# Mutating a minibinder against a MarR family regulator

The target is a MarR family DNA-binding transcriptional regulator from Hyphomicrobiales, possibly one domain of it.

Target sequence: MAPDDLRSEAVLMLVEAAKLCRALLGIELAEIGIHPGQDKLLRALYGNGEHSPSSLSKELRVRPPTVSKMLERLEAGGLIERDSHRSDHRRSIVRLSRDGEATLDAIDAVWKRLAEIATRDFSPETLRSAAAILGQMEENLATALHRLR

Starting binder: GFEDLSPRGKAYALAAYFVLEEGLNSYEDVAESIREKLEELGLDDADEVYAAFEDLMEDFRDPEGFFEMLFLM

Predicted starting complex, target first:
């Protein structure tokens, strides 16, 4: 197979694998009551650091009204909490609640199960190679997309 | 299999099919296609599946929201 054919085939396989991954992930998340995007928002809140609606909008690449709707729903469900910003009292800081942390644990279990399915029989060497290859492809595509903005 | 999924799981599976495989890009087109597919399948829980679809996509019914949902999937 010619090198240009291999390039096209690799990109097509990536697209198809991504579709399958998104479908399986979303089905499993729906089974535990997680709406589209809630998993990404809760994961973005995990760990150290201050999170604000504006930083989340940037990270998730969605408009502020969309983030606001998602945060309202999560807050109503008790999964996040809001506090005043220490250096600017007009801003709010968003963080996971204890129930939000438990929900993220359930989301992580879904991801772990999906990862085990998708990488079945991969050696540690194959896993490292796959991560490097996919990381480089992501970087190349992200650069191209940014140039179009 | 599909038959063993909860109504929410079935709803997402159908939405994912129409968005990812069929390339539908509006709430109205996906909703209509899901209704037609549920009628074709004749599932006992079809009404529950459709209600689950509406609930899952509640924040994404408008065109701007639906477009953003494509990137949040």
């Amino acid at each position: 197979m010619a090198p240009d054919d291999l390039r096209s085939e690799a990109v097509l396989m990536l697209v198809e694998a991504a579709k399958l991954c998104r479908a399986l992930l979303g089905i499993e998340l729906a089974e535990i009551g997680i709406h589209p995007g809630q998993d990404k928002l809760l994961r973005a809140l995990y760990g150290n650091g201050e999170h604000s609606p504006s930083s989340l909008s940037k990270e998730l690449r969605v408009r502020p009204p969309t983030v606001s709707k998602m945060l309202e729903r999560l807050e109503a469900g008790g999964l996040i909490e809001r506090d005043s910003h220490r250096s600017d009292h007009r801003r709010s800081i968003v963080r996971l609640s204890r129930d939000g942390e438990a929900t993220l644990d359930a989301i992580d279990a879904v991801w772990k199960r999906l990862a085990e399915i998708a990488t079945r029989d991969f050696s540690p060497e194959t896993l490292r190679s796959a991560a490097a290859i996919l990381g480089q492809m992501e970087e190349n595509l992200a650069t191209a997309l940014h140039r179009l903005r | 299999g599909f038959e063993d999924l909860s109504p929410r799981g079935k709803a997402y599976a159908l939405a994912a099919y129409f968005v990812l495989e069929e390339g539908l890009n509006s709430y109205e087109d996906v909703a209509e296609s899901i209704r037609e597919k549920l009628e074709e399948l004749g599932l006992d829980d079809a009404d529950e599946v459709y209600a689950a679809f509406e609930d899952l996509m509640e924040d994404f019914r408008d065109p701007e929201g639906f477009f953003e949902m494509l990137f949040l999937m």

Nothing here rests on binding measurements, as every structure and every outcome is a computed prediction.

## 1. What does F53L/L56F/E68D do to the starting binder?

Predicted affinity is far lower than for the template, meaning the best design so far, which for now is the starting binder. There, binder Leu56 rests on target Ala30 and His35, binder Glu68 bonds with target Arg63 and Thr66, and binder Phe53 has no stable target contact. The mutant cannot be placed reliably, so contacts cannot explain the loss.

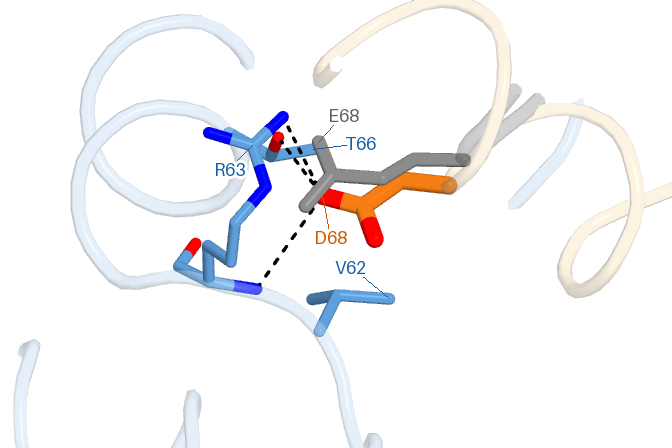
E68D beside target Val62, Arg63 and Thr66, with the old side chain gray, the new one orange and target residues blue. Each close-up shows one of several predicted models, with close polar atoms joined by dashes; a bond that most other predictions lack is treated as absent in the text.

## 2. How does A16M/L72I/M73Y fare?

It has far lower predicted affinity and no dependable binding geometry. In the template, Ala16 lies against target Ala23, Leu72 nestles among target Gly37, Val62 and Met70, and Met73 only grazes the surface. Extra bulk at 16 or altered branching at 72 could spoil a close fit, though neither is tested alone.

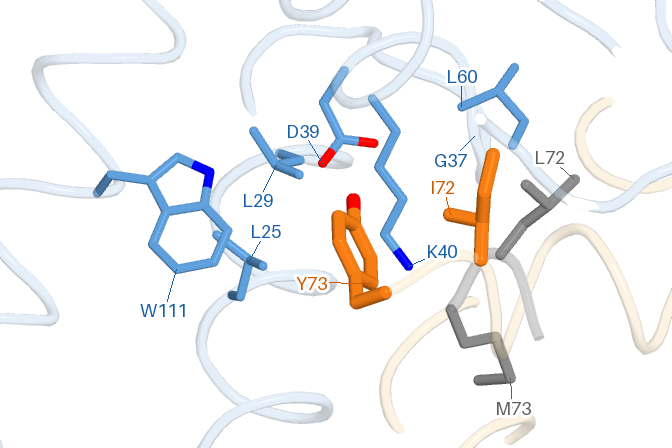
M73Y and L72I laid onto the template's pose, near target Leu25, Leu29, Gly37, Asp39, Lys40, Leu60 and Trp111.

## 3. What follows from L56F/G65E/E68D?

Predicted affinity is lower. The binder's new Glu65 takes over the bonds to target Arg63 and Thr66, leaving binder Asp68 without a steady partner, as if the two acids compete for one site. Binder Phe56 trades target Ala30 for Pro36, and the binder's first helix loses packing on target Ala23 and Lys19.

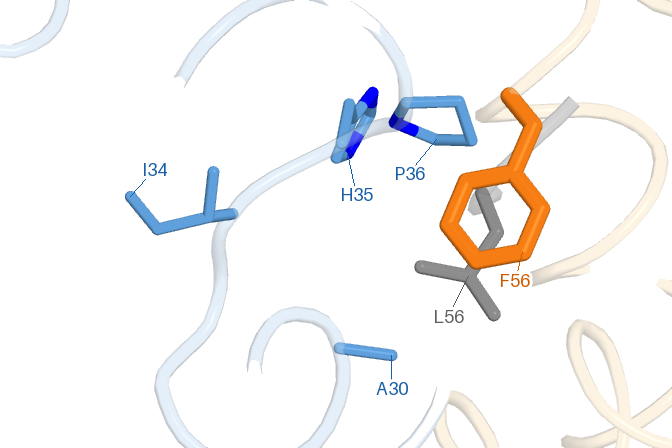
L56F with target Ala30, Ile34, His35 and Pro36.

## 4. What is the effect of R8A/L56M/E68D?

Predicted affinity is higher, and this mutant becomes the template. Binder Ala8 still touches target Ala30, though arginine's hydrogen bonds are gone, and the flexible binder Met56 reaches target Pro36. Binder Asp68 keeps all of glutamate's contacts with a shorter side chain. Binder Tyr12 and Phe60 also gain contacts, suggesting a closer overall fit that cannot be credited to any one mutation.

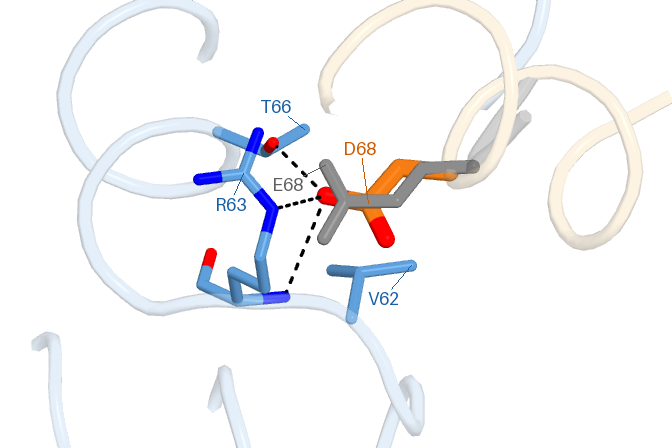
E68D against target Val62, Arg63 and Thr66.

## 5. Does Y12F change anything?

Predicted affinity is about the same, so the template stays. Without its hydroxyl, binder residue 12 cannot hydrogen-bond to the backbone of target Arg22, but the ring still covers target Ala23, Gly26, Ile27 and Pro36. A new hydrogen bond from the backbone of binder Leu20 to target Lys19 may compensate.

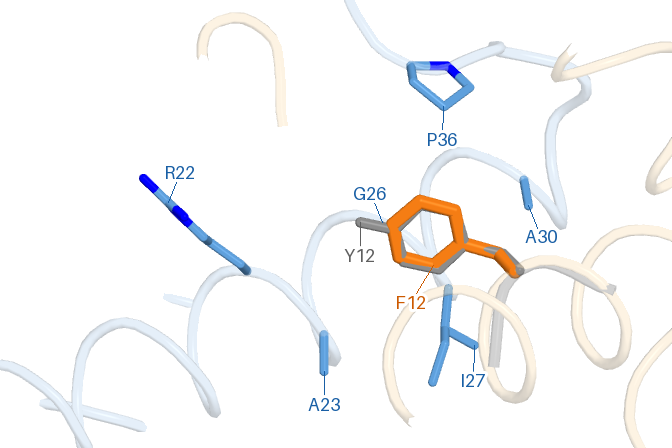
Y12F among target Arg22, Ala23, Gly26, Ile27, Ala30 and Pro36.

## 6. What happens with D59Q/E64Y/D68P?

The result is far lower predicted affinity, with no trustworthy model of the complex. Binder Asp59, which touches target Lys69, is replaced, as are both acids that form salt bridges with target Arg63. Proline may also distort the binder's fourth helix, so lost charge and altered shape are both plausible causes.

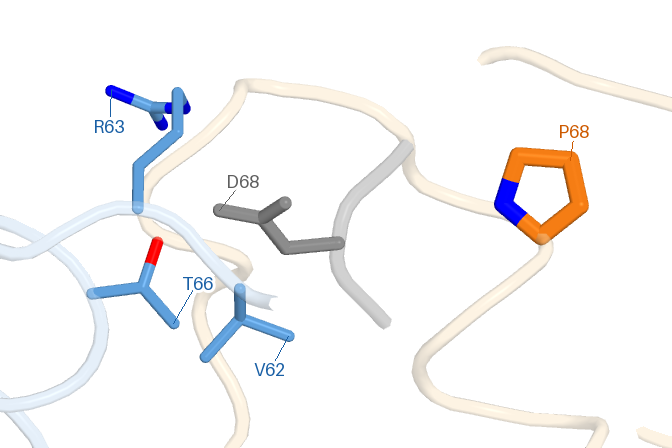
D68P laid onto the template's pose, beside target Val62, Arg63 and Thr66.

## 7. How does L72Q compare with the template?

Its predicted affinity is lower. Binder Gln72 still touches target Gly37 and Val62 but loses Met70, and its backbone hydrogen bond moves from target Lys40 to Arg22. Binder Tyr12 and Leu20 both let go of that arginine. A polar amide seems a poor substitute for leucine in this largely nonpolar pocket.

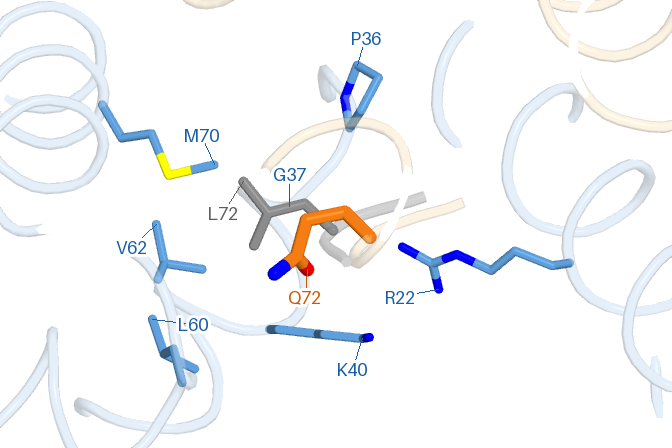
L72Q with target Arg22, Pro36, Gly37, Lys40, Leu60, Val62 and Met70.

## 8. Where does S6R/E58P/L72V lead?

It leads to far lower predicted affinity and an uncertain placement on the target. The template's Ser6 hydrogen-bonds to target Glu31, its Glu58 pairs with target Arg73, and its Leu72 occupies the pocket. Arginine is much larger than serine, proline has no charge and valine has less reach than leucine, so any of them could contribute.

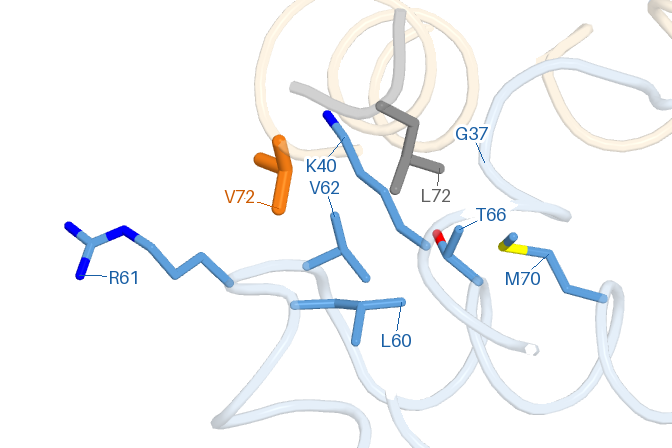
L72V laid onto the template's pose, near target Gly37, Lys40, Leu60, Val62 and Met70.

## 9. What comes of D55L/F71R?

The pair gives higher predicted affinity and is carried forward. Binder Leu55 lies against target His35, replacing aspartate's polar bonds to target His35 and Arg73. Binder Arg71 only brushes target Arg61 and Val62, and lacks phenylalanine's backbone bond to target Lys40. Packing grows elsewhere, including binder Met69 on target Pro36, but the contacts do not reveal which mutation matters.

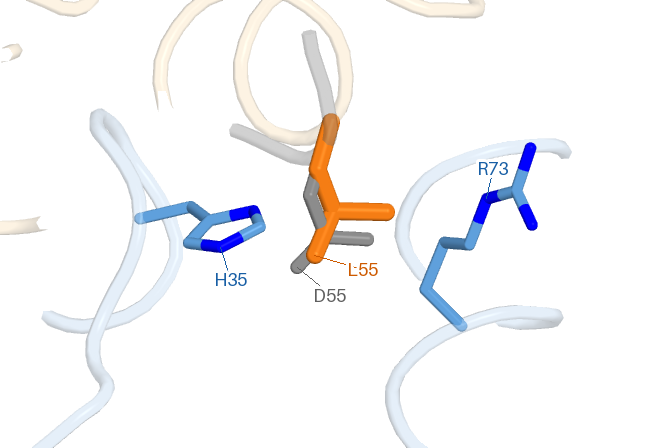
D55L next to target His35 and Arg73.

## 10. What does Y12F do in this template?

Here predicted affinity is lower, and binder Tyr12 stays. As before, the ring keeps its packing while the bond to the backbone of target Arg22 disappears. This time no new bond appears, and binder Leu72 and Met73 both lose touch with target Pro36. The cost of a mutation apparently depends on how the rest of the interface settles.

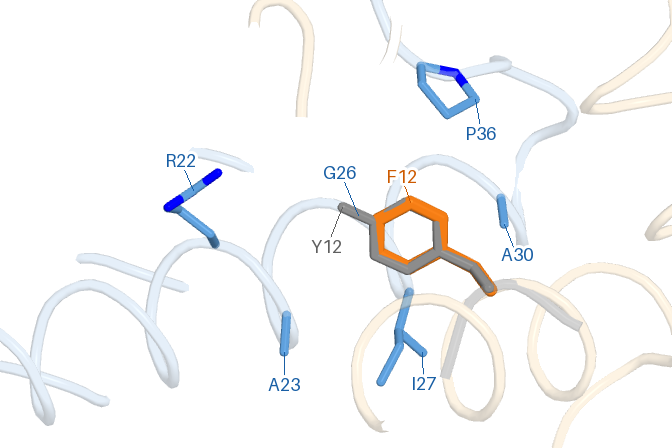
Y12F facing target Arg22, Ala23, Gly26, Ile27, Ala30 and Pro36.

## 11. How does the binder respond to F67E?

Predicted affinity is higher, making this the new template. Binder Phe67 has no lasting contact with the target, whereas glutamate forms a salt bridge with target Arg63, adding to the acids around it. Binder Phe60 also gains packing on target Lys69 and Met70. These gains seem to outweigh the losses, which include binder Tyr12's hydrogen bond.

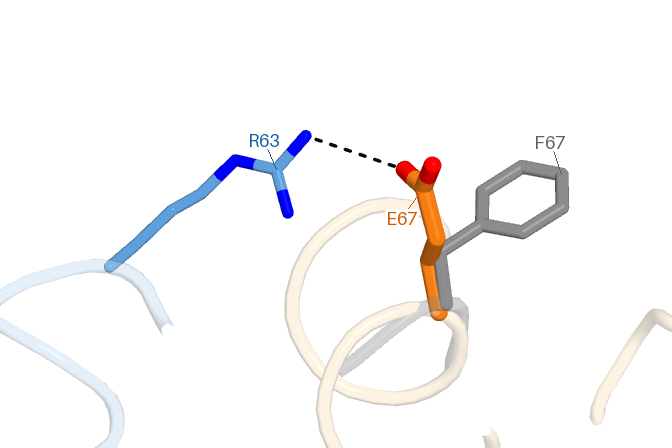
F67E alongside target Arg63.

## 12. What about D68Y?

Predicted affinity is far lower. Binder Asp68 makes a salt bridge with target Arg63 and hydrogen-bonds to that residue's backbone and to target Thr66. Tyrosine gives up all of this and leans on target Val62 and Met70, while the binder's first helix loses packing on target Arg22 and Ala23. A bulky ring appears unable to replace that polar network.

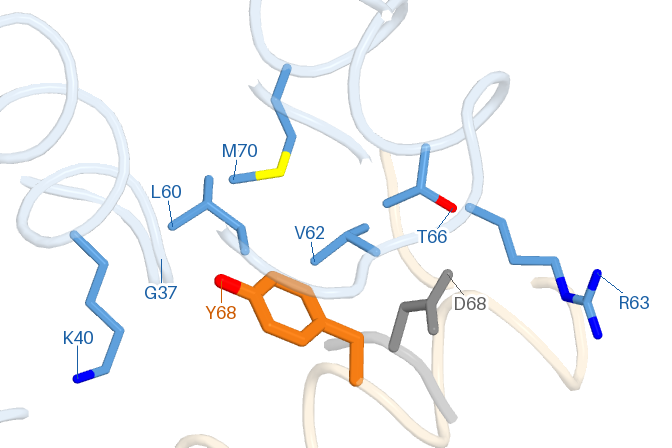
D68Y amid target Gly37, Lys40, Leu60, Val62, Arg63, Thr66 and Met70.

## 13. How does L55D/L72Y turn out?

This mutant's predicted affinity is far lower. Binder Asp55 exchanges packing on target His35 for a salt bridge with target Arg73. Binder Tyr72 remains in the pocket but loses target Leu60 and the backbone hydrogen bond to target Lys40. The ring may be too large to sit as leucine does, although this pair alone cannot assign the loss.

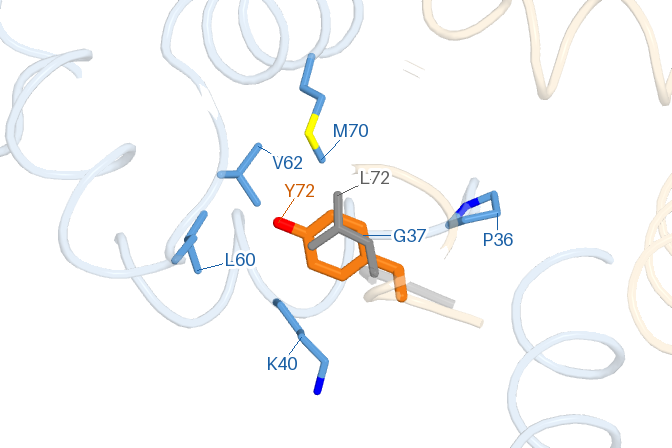
L72Y surrounded by target Pro36, Gly37, Lys40, Leu60, Val62 and Met70.

## 14. What does F60W do?

Tryptophan gives lower predicted affinity. From its loop, binder Phe60 contacts target Thr66, Lys69, Met70 and Arg73. The larger ring keeps all but Arg73, and the backbone of binder Leu55 also loses its hydrogen bond to that arginine. Phenylalanine's size probably suits this patch better.

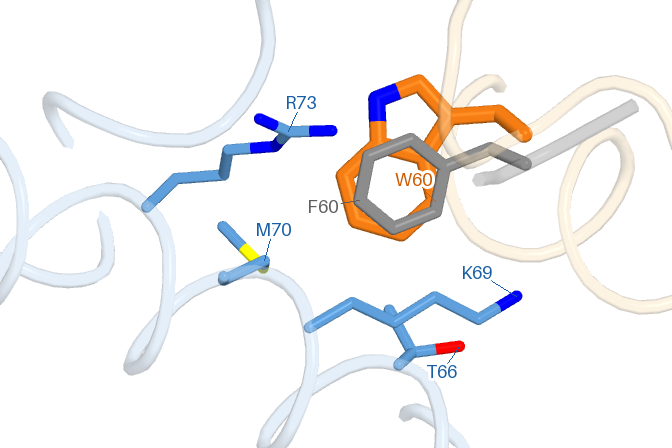
F60W against target Thr66, Lys69, Met70 and Arg73.

## 15. What results from E67Y/L72N?

Far lower predicted affinity results. Binder Tyr67 forfeits the salt bridge with target Arg63, and the small, polar binder Asn72 retains only target Gly37 of leucine's partners. Both changes plausibly cost something, since the single mutants favor an acid over a ring at 67 and leucine over an amide at 72.

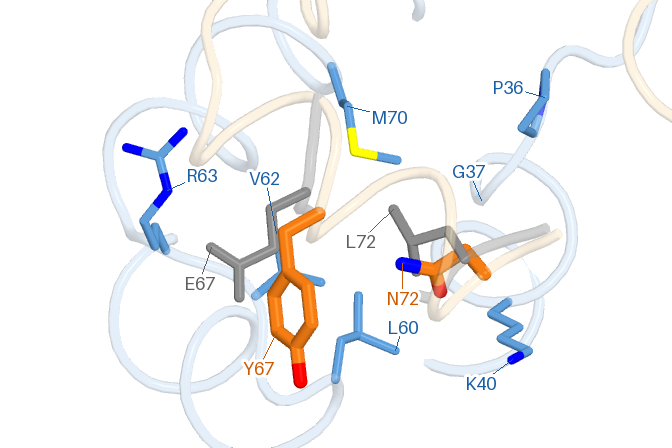
L72N and E67Y with target Pro36, Gly37, Lys40, Leu60, Val62, Arg63 and Met70.

## 16. How does L55E/D62L compare?

It comes out lower in predicted affinity. Binder Glu55 keeps leucine's contacts and adds a salt bridge with target Arg73, while binder Leu62 reaches target Pro65. However, binder Glu58 switches from target Arg73 to Lys69, and binder Asp59 loses its hold on that lysine. The added contacts may come at the price of a rearranged loop.

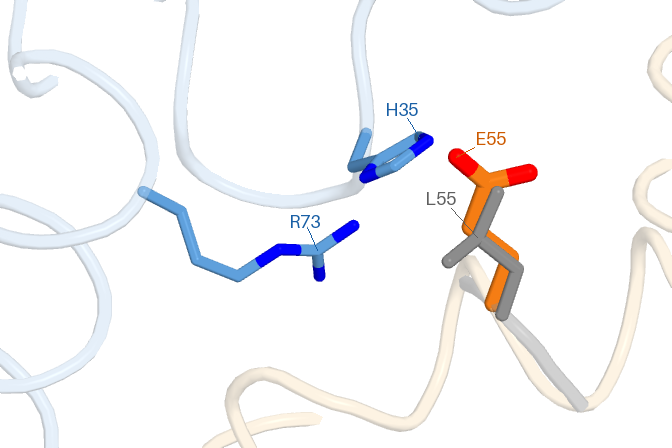
L55E beside target His35 and Arg73.

## 17. What is the outcome of A13V/L55D/F60Y?

Predicted affinity is lower. Binder Val13 still touches target Ile27, and binder Asp55 bonds with target His35 and Arg73. Binder Tyr60 hydrogen-bonds to the backbone of target Pro36 but leaves target Lys69 and Arg73. The binder's first helix also loses packing on target Ala23, so extra bulk at 13 or 60 may be shifting the fit.

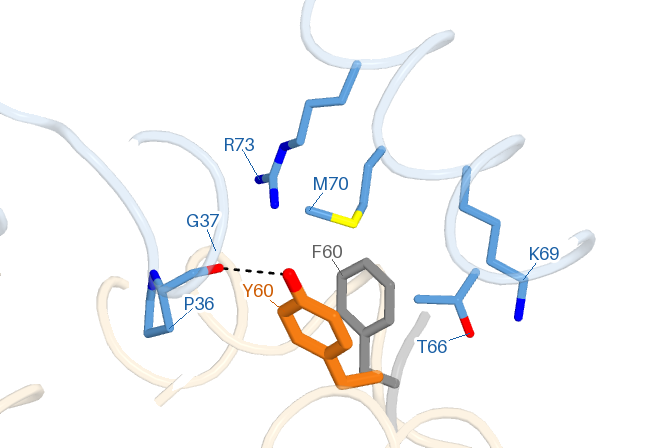
F60Y among target Pro36, Gly37, Thr66, Lys69, Met70 and Arg73.

## 18. What happens with L5G/L20E/E67L?

The mutant has far lower predicted affinity, and its position on the target is unresolved. In the template, Leu5 covers target Ile27 and Glu31, Leu20 lies along target Arg22, and Glu67 pairs with target Arg63. Nonpolar side chains and a charge partner are removed together, so their effects cannot be separated.

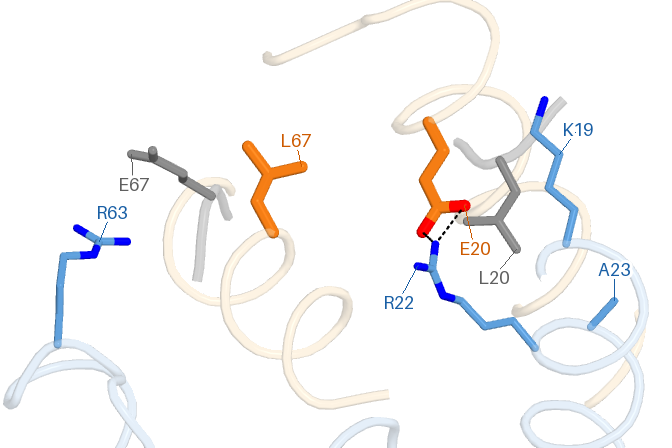
L20E and E67L with target Lys19, Arg22, Ala23 and Arg63.

## 19. What does L55D do alone?

Predicted affinity is essentially unchanged, and the template keeps Leu55. Binder Asp55 loses packing on target His35 and gains a salt bridge with target Arg73, apparently an even trade. This points to L72Y as the main cost in mutant 13, and to A13V or F60Y in mutant 17. It also hints that F71R contributes in mutant 9, although the template has since changed.

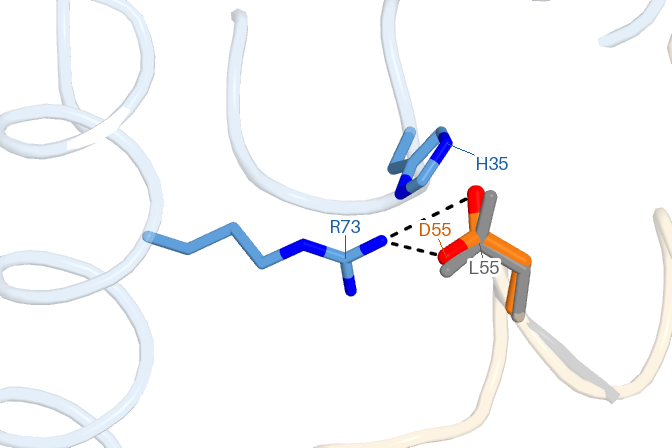
L55D near target His35 and Arg73.

## What does this target want from a binder?

The best design is mutant 11, which carries R8A/D55L/L56M/F67E/E68D/F71R and has far higher predicted affinity than the starting binder.

Final binder: GFEDLSPAGKAYALAAYFVLEEGLNSYEDVAESIREKLEELGLDDADEVYAAFELMMEDFRDPEGFEDMLRLM

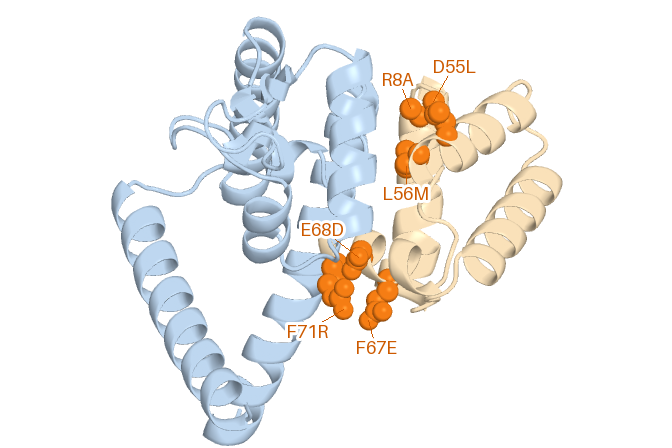
The whole final complex, with the target pale blue, the binder pale orange and side chains that differ from the start as orange spheres.

The predictions favor acids around target Arg63. Binder Asp68 bonds with both that arginine and target Thr66, and F67E is the only mutation that gives higher predicted affinity on its own. Placement seems to matter, since the mutant with an extra acid at binder position 65 leaves Asp68 unpaired.

They also favor nonpolar side chains of matching size: binder Leu72 in the pocket of target Gly37, Leu60, Val62 and Met70, and binder Phe60 across target Thr66, Lys69, Met70 and Arg73. At binder position 12, an aromatic ring covers target Ala23, Gly26, Ile27 and Pro36, with tyrosine matching or beating phenylalanine. The binder's small Ala8, Ala13 and Ala16, its nonpolar Leu5, Leu20 and Met56, and its polar Ser6 and Glu58 add further contacts, though these positions are only changed in combination. Binder position 55 accepts either leucine or aspartate.

The predictions argue against an amide or tyrosine at binder position 72, tryptophan at 60, and a ring in place of the acid at 67 or 68. A new contact is no guarantee of higher predicted affinity, so weigh it against what the rest of the interface gives up.